Designing a nanobody against an Enterocloster 4Fe-4S binding domain protein

A leucine in a surface loop marks the centre of this site on the target, a 4Fe-4S binding domain protein from Enterocloster. The binder is a nanobody. All structures and outcomes here are computed predictions, plausible but untested by experiment.

Target sequence: MRQVGLYTEWEICTGCNACQIACKDAHDLPLGVNLLKVRCRETRENGQITVRFQPETCRQCRNAPCARACLAGALFFRADGTVGYRRELCSGCGSCRSACPFGQIYPARPQSGIYRCDGCYERRKRGEEPVCVLACPVNCLRFGARDEREEACP

Starting nanobody: QVQLVESGGGLVQAGGSLRLSCAASGYTSSIIPMGWYRQAPGKERELVAGIEIEYGKAYYADSVKGRFTISRDNAKNTVYLQMNSLKPEDTAVYYCAARLYSTDNPVYWGQGTQVTVSS

Predicted structure:
């Protein structure tokens, strides 16, 4: 099964947060929960400061620790290499949050369950791009197959 | 046909210990996690402990952390639940569960074993 996920051309990203806002709005996320986060990183070399912006989200891991930890079957492996979620099966146990090495799973409150990036699966089934990809004014995001040499979940 | 057979249940006084076993057989694809749920009369079934088989990472409900330990013996396709410092509120039917790798990600359940903790 090929690995798919969000690919970022970080060198082009301007840090405008349009992708983060579009994702939050499309998924009706509560205050304090963002599934895609634009991180600002400063590096200093020889007295020069470089500022870079990196949109970060769930990596849609092929051998996803979150799905492997989910005994209830709420998190499951999809045929396209993404991880699916069936809220109705979720017991609220939190095993998946403990399992994710990238901290990309958030508790849903007040109801039982979680929030996580689903790769905009329903949109992709219709042939549409994820909302974060469409929102980027400089087109630095794409969703698709990743290079096998790129990092995957442990 | 996948079979999960629980054993080790019984009656014990508060503060005591029990060890549950669950042996899996009849599967053709990999088991990904195995573990234990419990259901007390009038309550919903709840997760107690689970273990991801390949890497051995264990997960616990808050109510049992520090008292229960889940472990595995992959050679015998068996998981164990060591239950220490038992309390009357641990009284329930304990069900073994296992989820197999596949595109359907099916979950299989055992028949259950009764654990009763008297005060």
């Amino acid at each position: 099964m090929r690995q798919v996920g969000l690919y970022t051309e970080w060198e082009i990203c301007t840090g405008c947060n349009a992708c983060q806002i579009a994702c939050k709005d499309a998924h009706d996320l509560p205050l304090g929960v963002n599934l895609l986060k634009v991180r600002c990183r400063e590096t200093r070399e020889n007295g020069q400061i470089t500022v870079r912006f990196q949109p970060e989200t769930c990596r849609q891991c092929r051998n996803a620790p979150c799905a492997r930890a989910c005994l209830a079957g709420a998190l499951f492996f999809r045929a396209d290499g993404t991880v699916g979620y069936r809220r109705e099966l979720c017991s609220g146990c939190g095993s998946c949050r403990s399992a994710c090495p990238f901290g990309q799973i958030y508790p849903a409150r007040p109801q039982s369950g979680i929030y996580r990036c689903d790769g905009c699966y329903e949109r992709r089934k219709r042939g549409e791009e994820p909302v974060c990809v469409l929102a980027c004014p400089v087109n630095c995001l794409r969703f698709g197959a990743r290079d096998e040499r790129e990092e995957a979940c442990p | 046909q996948v079979q999960l057979v629980e054993s080790g249940g019984g009656l014990v006084q508060a503060g005591g210990s029990l060890r549950l076993s669950c042996a899996a057989s009849g599967y053709t694809s990999s088991i990904i996690p195995m573990g234990w749920y419990r259901q007390a009369p009038g309550k919903e079934r709840e997760l107690v402990a689970g273990i991801e088989i390949e890497y051995g990472k264990a997960y616990y409900a808050d109510s049992v952390k520090g008292r229960f330990t889940i472990s595995r013996d992959n050679a015998k396709n068996t998981v164990y639940l060591q239950m220490n410092s038992l309390k009357p509120e641990d009284t329930a039917v304990y069900y073994c569960a296992a989820r197999l790798y596949s595109t359907d990600n099916p979950v299989y359940w055992g028949q259950g074993t009764q654990v009763t903790v008297s005060s």

That leucine is target L71, and binder P33, Y37, L47 and A97 initially surround it. Nearby, target R68 forms salt bridges with binder E52 and E54, while target F76 and F77 meet CDR3, the nanobody's third binding loop. Numbering runs sequentially along each chain, without an antibody scheme. Residues belong to the binder unless marked as the target's, and each variant is made from the best design so far, called the reference.

What happens with I32T in CDR1 and Y55F in CDR2?

Prediction: The variant ranks lower, and the starting design remains the reference. I32 rests against target R68 and F77, whereas the smaller, polar threonine reaches only the arginine. Phenylalanine lacks a hydroxyl and loses the hydrogen bond from Y55 to target N63. N105 also loses its bond to the target backbone, and new bonds from Y101 to target R62 and N63 apparently do not compensate.

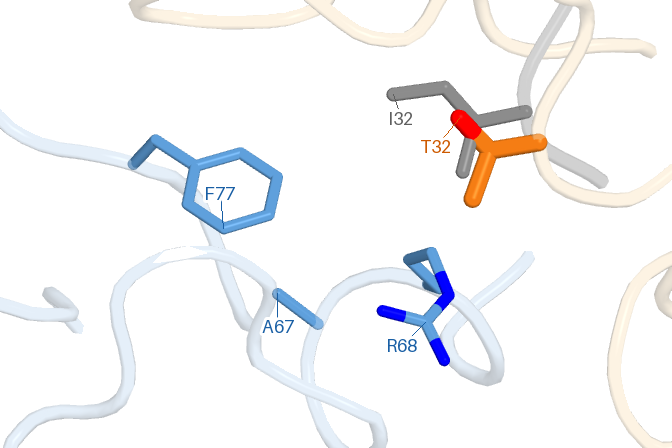
I32T is shown beside target A67, R68 and F77, with the old side chain gray, the new one orange and target residues blue. Each close-up shows one of several predicted models, with close polar atoms joined by dashes; the description keeps to bonds found in a majority of the models.

How does G35L in CDR1 fare together with R99T in CDR3?

Prediction: The pair comes out far behind and is dropped. In the reference, G35 grazes target L71, and R99 hydrogen-bonds to the backbone of target A67 and C70. The variant cannot be placed reliably on the target. Leucine may crowd the site, and threonine is probably too short for those bonds.

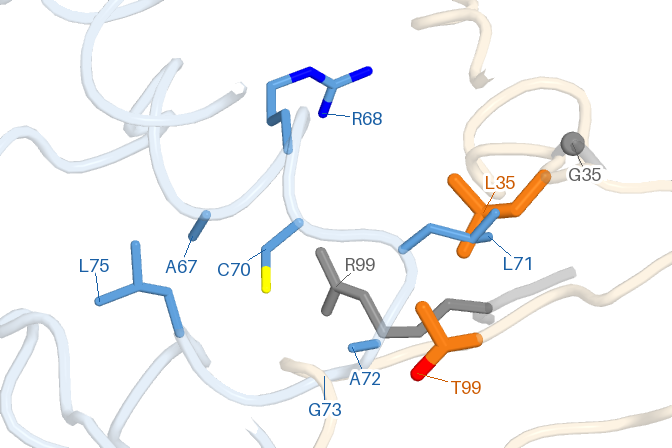
R99T and G35L are overlaid on the reference pose near target A67, C70 and L71.

What follows from four positive charges across the CDRs: P33R, G35K, Y55R and N105R?

Prediction: These edits are predicted to weaken binding greatly, and none is kept. P33 and G35 ordinarily face target L71, Y55 bonds to target N63, and N105 lies against target F76 and F77. No dependable complex emerges, possibly because long, charged side chains are costly to bury around a leucine.

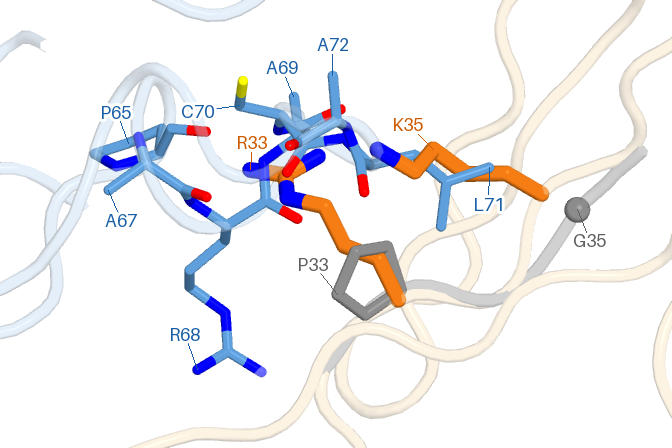
P33R and G35K are superimposed on the reference pose beside target R68, A69 and L71.

How does CDR3 respond to A98G, R99K, T103I and N105L?

Prediction: The variant underperforms badly in silico and is set aside, with its position on the target unresolved. A98 and T103 make little contact in the reference, but R99 and N105 both hydrogen-bond to the target backbone. Lysine keeps the charge without arginine's broad array of donors, and a leucine side chain offers none, so either edit could contribute.

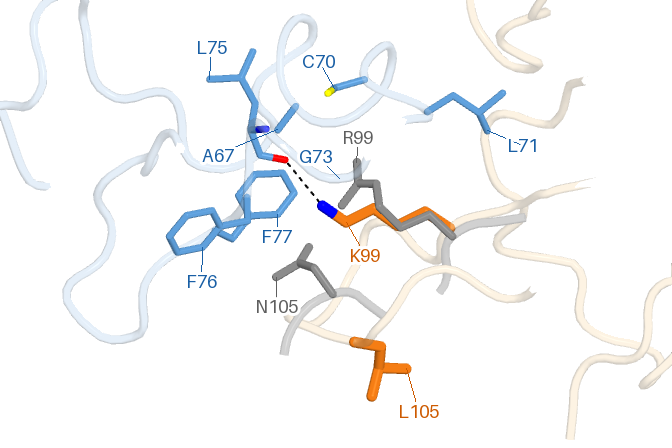
R99K and N105L appear with target A67, C70, F76 and F77.

What about A58P in CDR2, combined with L100P, Y101P and N105G in CDR3?

Prediction: This set ranks far lower, leaving the reference unchanged. A58 and L100 have no lasting target contact, but the Y101 ring and N105 amide both meet target F77, and both are removed. Prolines may also distort the backbone, although there is no trustworthy bound structure to confirm it.

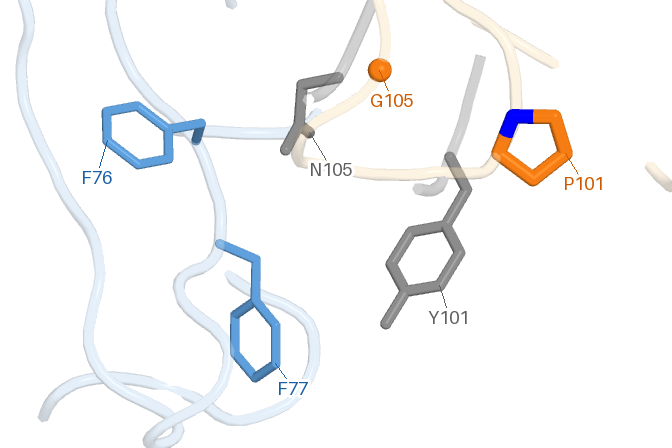
N105G and Y101P are drawn next to target F76 and F77.

What is the effect of shortening a CDR2 acid with E52D?

Prediction: The edit is predicted to strengthen binding, and this variant becomes the reference. Aspartate gives up glutamate's packing against target R68 but preserves the salt bridge. Elsewhere, framework Y37 gains a hydrogen bond to target S91. The shorter acid may hold the charge pair while letting the nanobody settle more comfortably.

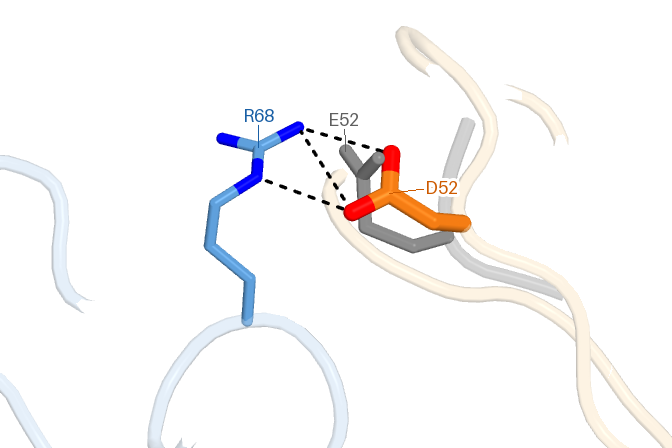
E52D is shown with target R68.

Where does V107L, near the end of CDR3, place the design?

Prediction: It comes out behind, so valine stays. V107 brushes target L71, A72 and G73, while the longer leucine presses on target L71. However, the hydrogen bonds from Y37 to target S91 and from R99 to the backbone of target L75 disappear. The added bulk seems to disturb its neighbours.

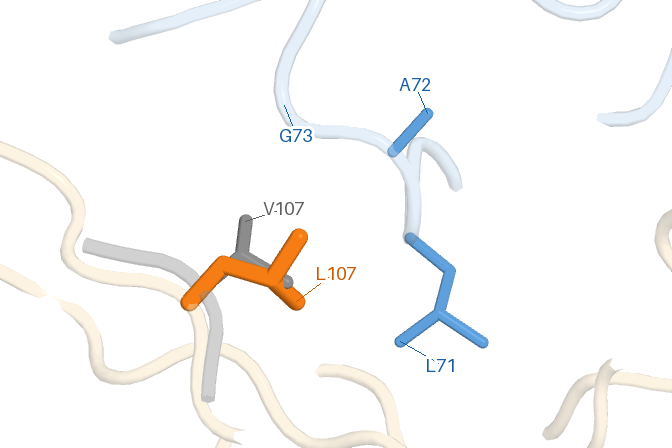
V107L appears beside target L71, A72 and G73.

How do G35D in CDR1 and Y59F in CDR2 perform together?

Prediction: They rank far lower and are discarded, with no reliable binding arrangement. Y59 lies across target A69, S95, S98 and A99, and phenylalanine would retain the ring for that packing. Suspicion therefore falls more on aspartate, which puts a charge where glycine borders the nonpolar target L71.

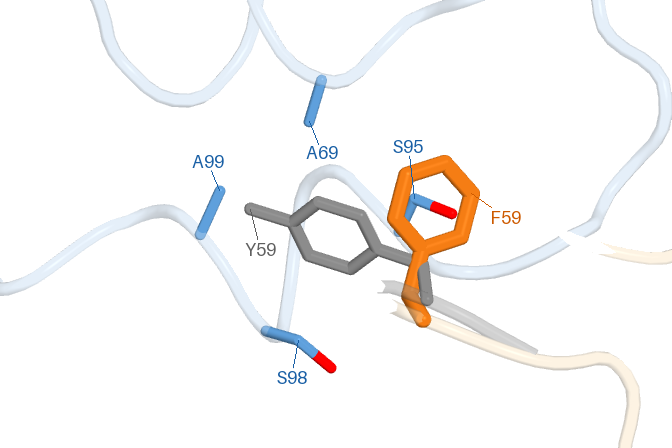
Y59F is laid over the reference pose with target A69, S95, S98 and A99.

What comes of G35A, K57R, R99I and N105Q, spread over all three CDRs?

Prediction: Modelled binding is much weaker, and the reference stands. G35 and K57 touch the target only lightly, while N105 bonds to the backbone of target F77, and R99 to that of target A67, C70 and L75. Isoleucine cannot replace arginine's bonds, but with four edits and no credible complex, the cause remains open.

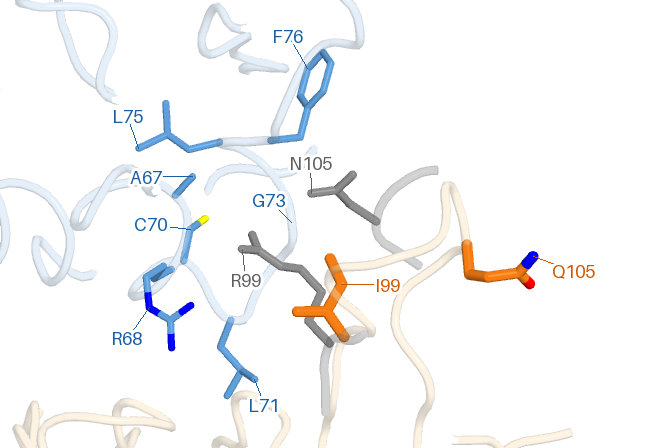
R99I and N105Q are overlaid on the reference pose near target A67, C70, L75 and F76.

What do P33I in CDR1 and A98V in CDR3 bring?

Prediction: The pair outperforms the reference in silico and is carried forward. Isoleucine keeps proline's contact with target L71 and extends to target A69, while V98 loses alanine's faint touch on that leucine. Y101 gains hydrogen bonds to target N63 and R68, though R99 approaches the like charge of target R86. Better nonpolar fit at position 33 is a plausible explanation, but this variant does not separate the edits.

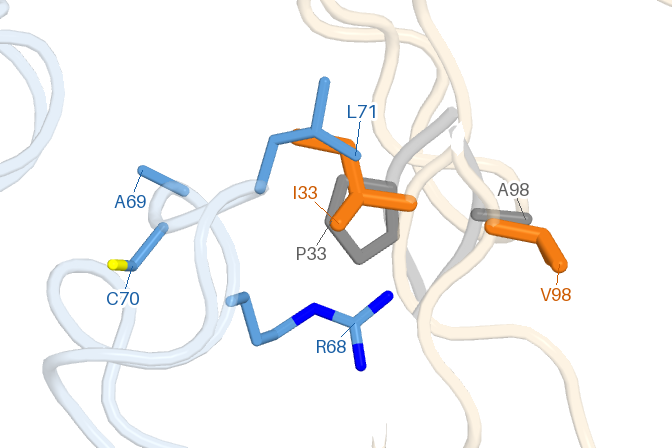
P33I and A98V are shown with target R68, A69, C70 and L71.

How does a CDR3 carrying A97G, V98A, T103Y and P106K compare?

Prediction: It comes out ahead and becomes the reference, with alanine back at position 98. Where threonine has no stable contact, Y103 spreads its ring over target F77, R78 and A79. G97 loosens alanine's contact with target L71, A98 skims that leucine, and position 106 stays off the interface. R99 now rests on target L71, clear of target R86, while Y101 loses its new bonds. The tyrosine may supply the gain, though it is not tested alone.

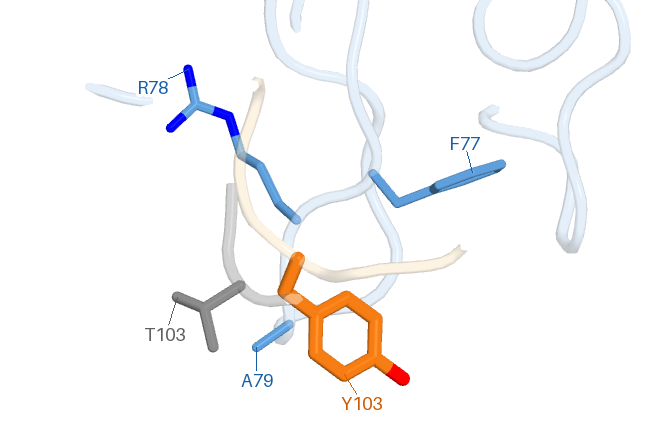
T103Y is drawn beside target F77, R78 and A79.

What does trimming CDR1 with I33V do?

Prediction: The variant ranks about level, and the reference keeps isoleucine. Valine still meets target L71 but no longer reaches target A69. This suggests that the extra reach matters little, and that either branched, nonpolar side chain suits the position.

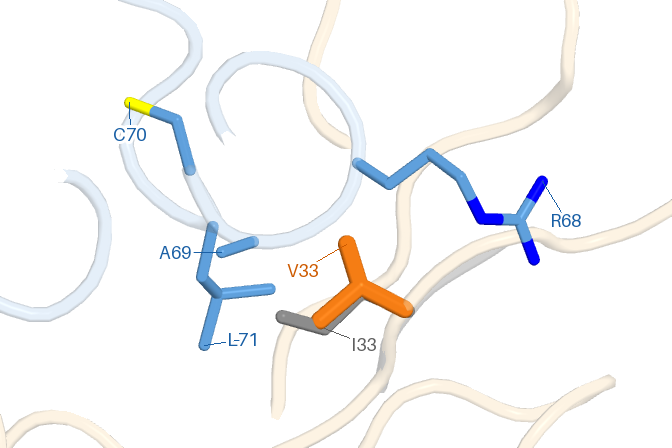
I33V appears with target A69 and L71.

What is the result of I32V, Y59F, S102A and N105R across the three CDRs?

Prediction: The combination underperforms in silico and is not adopted. F59 and A102 keep their predecessors' contacts, but V32 loses target F77. R105 stays on target F76 while trading target G73 for target R86, bringing two positive charges together. Lost packing and repulsion could both play a part.

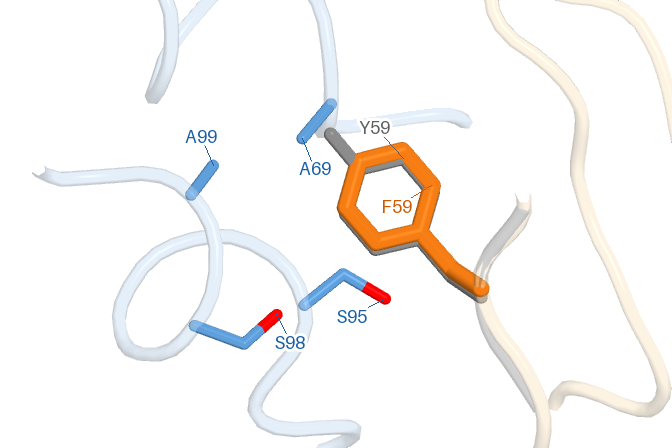
Y59F is shown against target A69, S95, S98 and A99.

How do M34V and G35E in CDR1 fare alongside Y59Q in CDR2 and N105R in CDR3?

Prediction: They fall far behind and are rejected, with no convincing placement on the target. M34 and G35 border target L71, where glutamate would add bulk and charge. Glutamine removes the ring lying on target A69, S95 and A99, and arginine, replacing an amide beside target F76, may again face target R86.

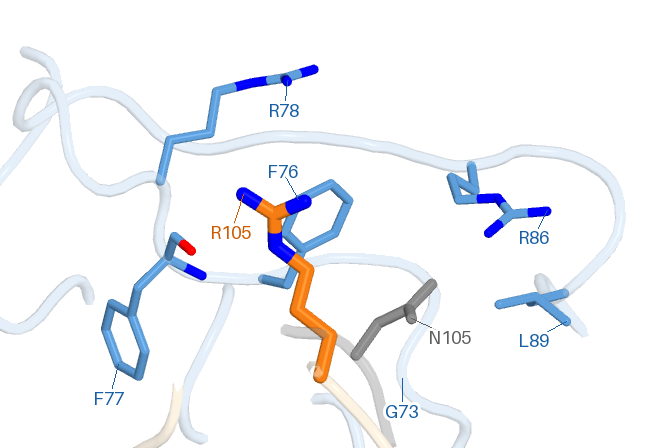
N105R is superimposed on the reference pose near target G73, F76 and R86.

What does G35D in CDR1 do by itself?

Prediction: This single edit is predicted to weaken binding sharply, so glycine is retained. Aspartate here is enough to leave the complex without a dependable structure. Although glycine scarcely contacts target L71, its lack of a side chain probably leaves room for that leucine. This fits the poor showing of every variant that replaces it, whether with a charged or a neutral residue.

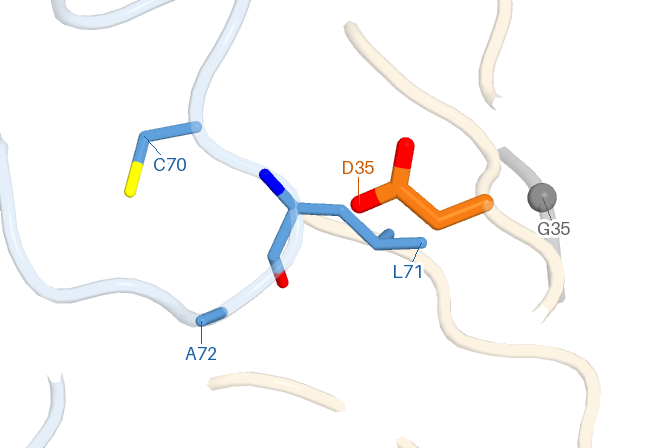
G35D is laid over the reference pose beside target C70, L71 and A72.

What happens when I33P restores the original CDR1 proline?

Prediction: The variant ranks lower, and isoleucine stays. Proline keeps target L71 but loses target A69, and R99 stops packing against target L71 and G73. Since valine also loses target A69 without penalty, the likelier cause is proline's shape or rigidity and its effect on R99.

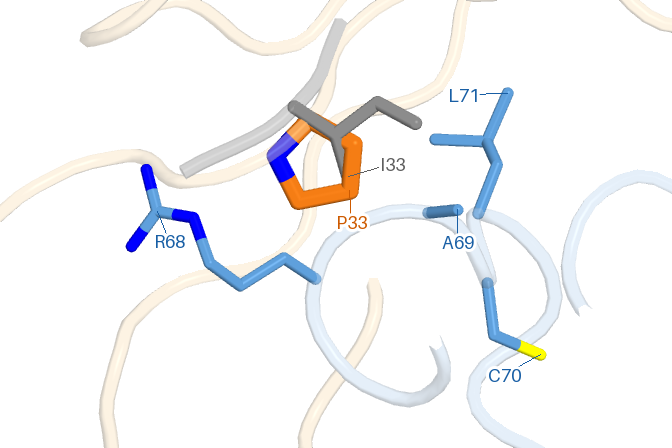
I33P is drawn with target A69 and L71.

The best design overall carries P33I, E52D, A97G, T103Y and P106K. It ranks far higher than the start, and its interface is predicted with confidence.

Final nanobody: QVQLVESGGGLVQAGGSLRLSCAASGYTSSIIIMGWYRQAPGKERELVAGIDIEYGKAYYADSVKGRFTISRDNAKNTVYLQMNSLKPEDTAVYYCGARLYSYDNKVYWGQGTQVTVSS

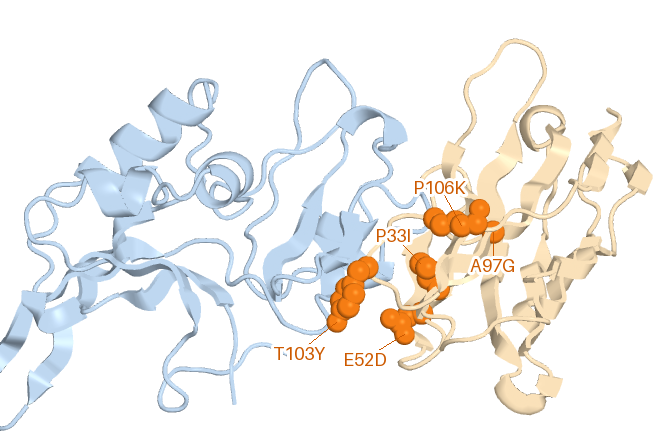
The whole final complex shows the target in pale blue and the binder in pale orange, with side chains that differ from the start as orange spheres.

The predictions favor a nonpolar but uncrowded pocket for target L71, with isoleucine or valine at position 33, glycine at 35, and Y37, which also bonds to target S91. They favor acids at 52 and 54 facing target R68, with aspartate preferred at 52. Arginine at 99 appears to anchor the target's backbone, although its replacements are only tried alongside other edits.

Around this core, the favored design covers target F77 with I32, Y101 and Y103, lays Y59 on the target's helices, bonds Y55 to target N63, and keeps the neutral N105 beside target F76. The predictions argue against bulk or charge at 35, proline at 33 and leucine at 107. More tentatively, they discourage a smaller side chain at 32, prolines at 100 and 101, and a positive charge at 105, close to target R86.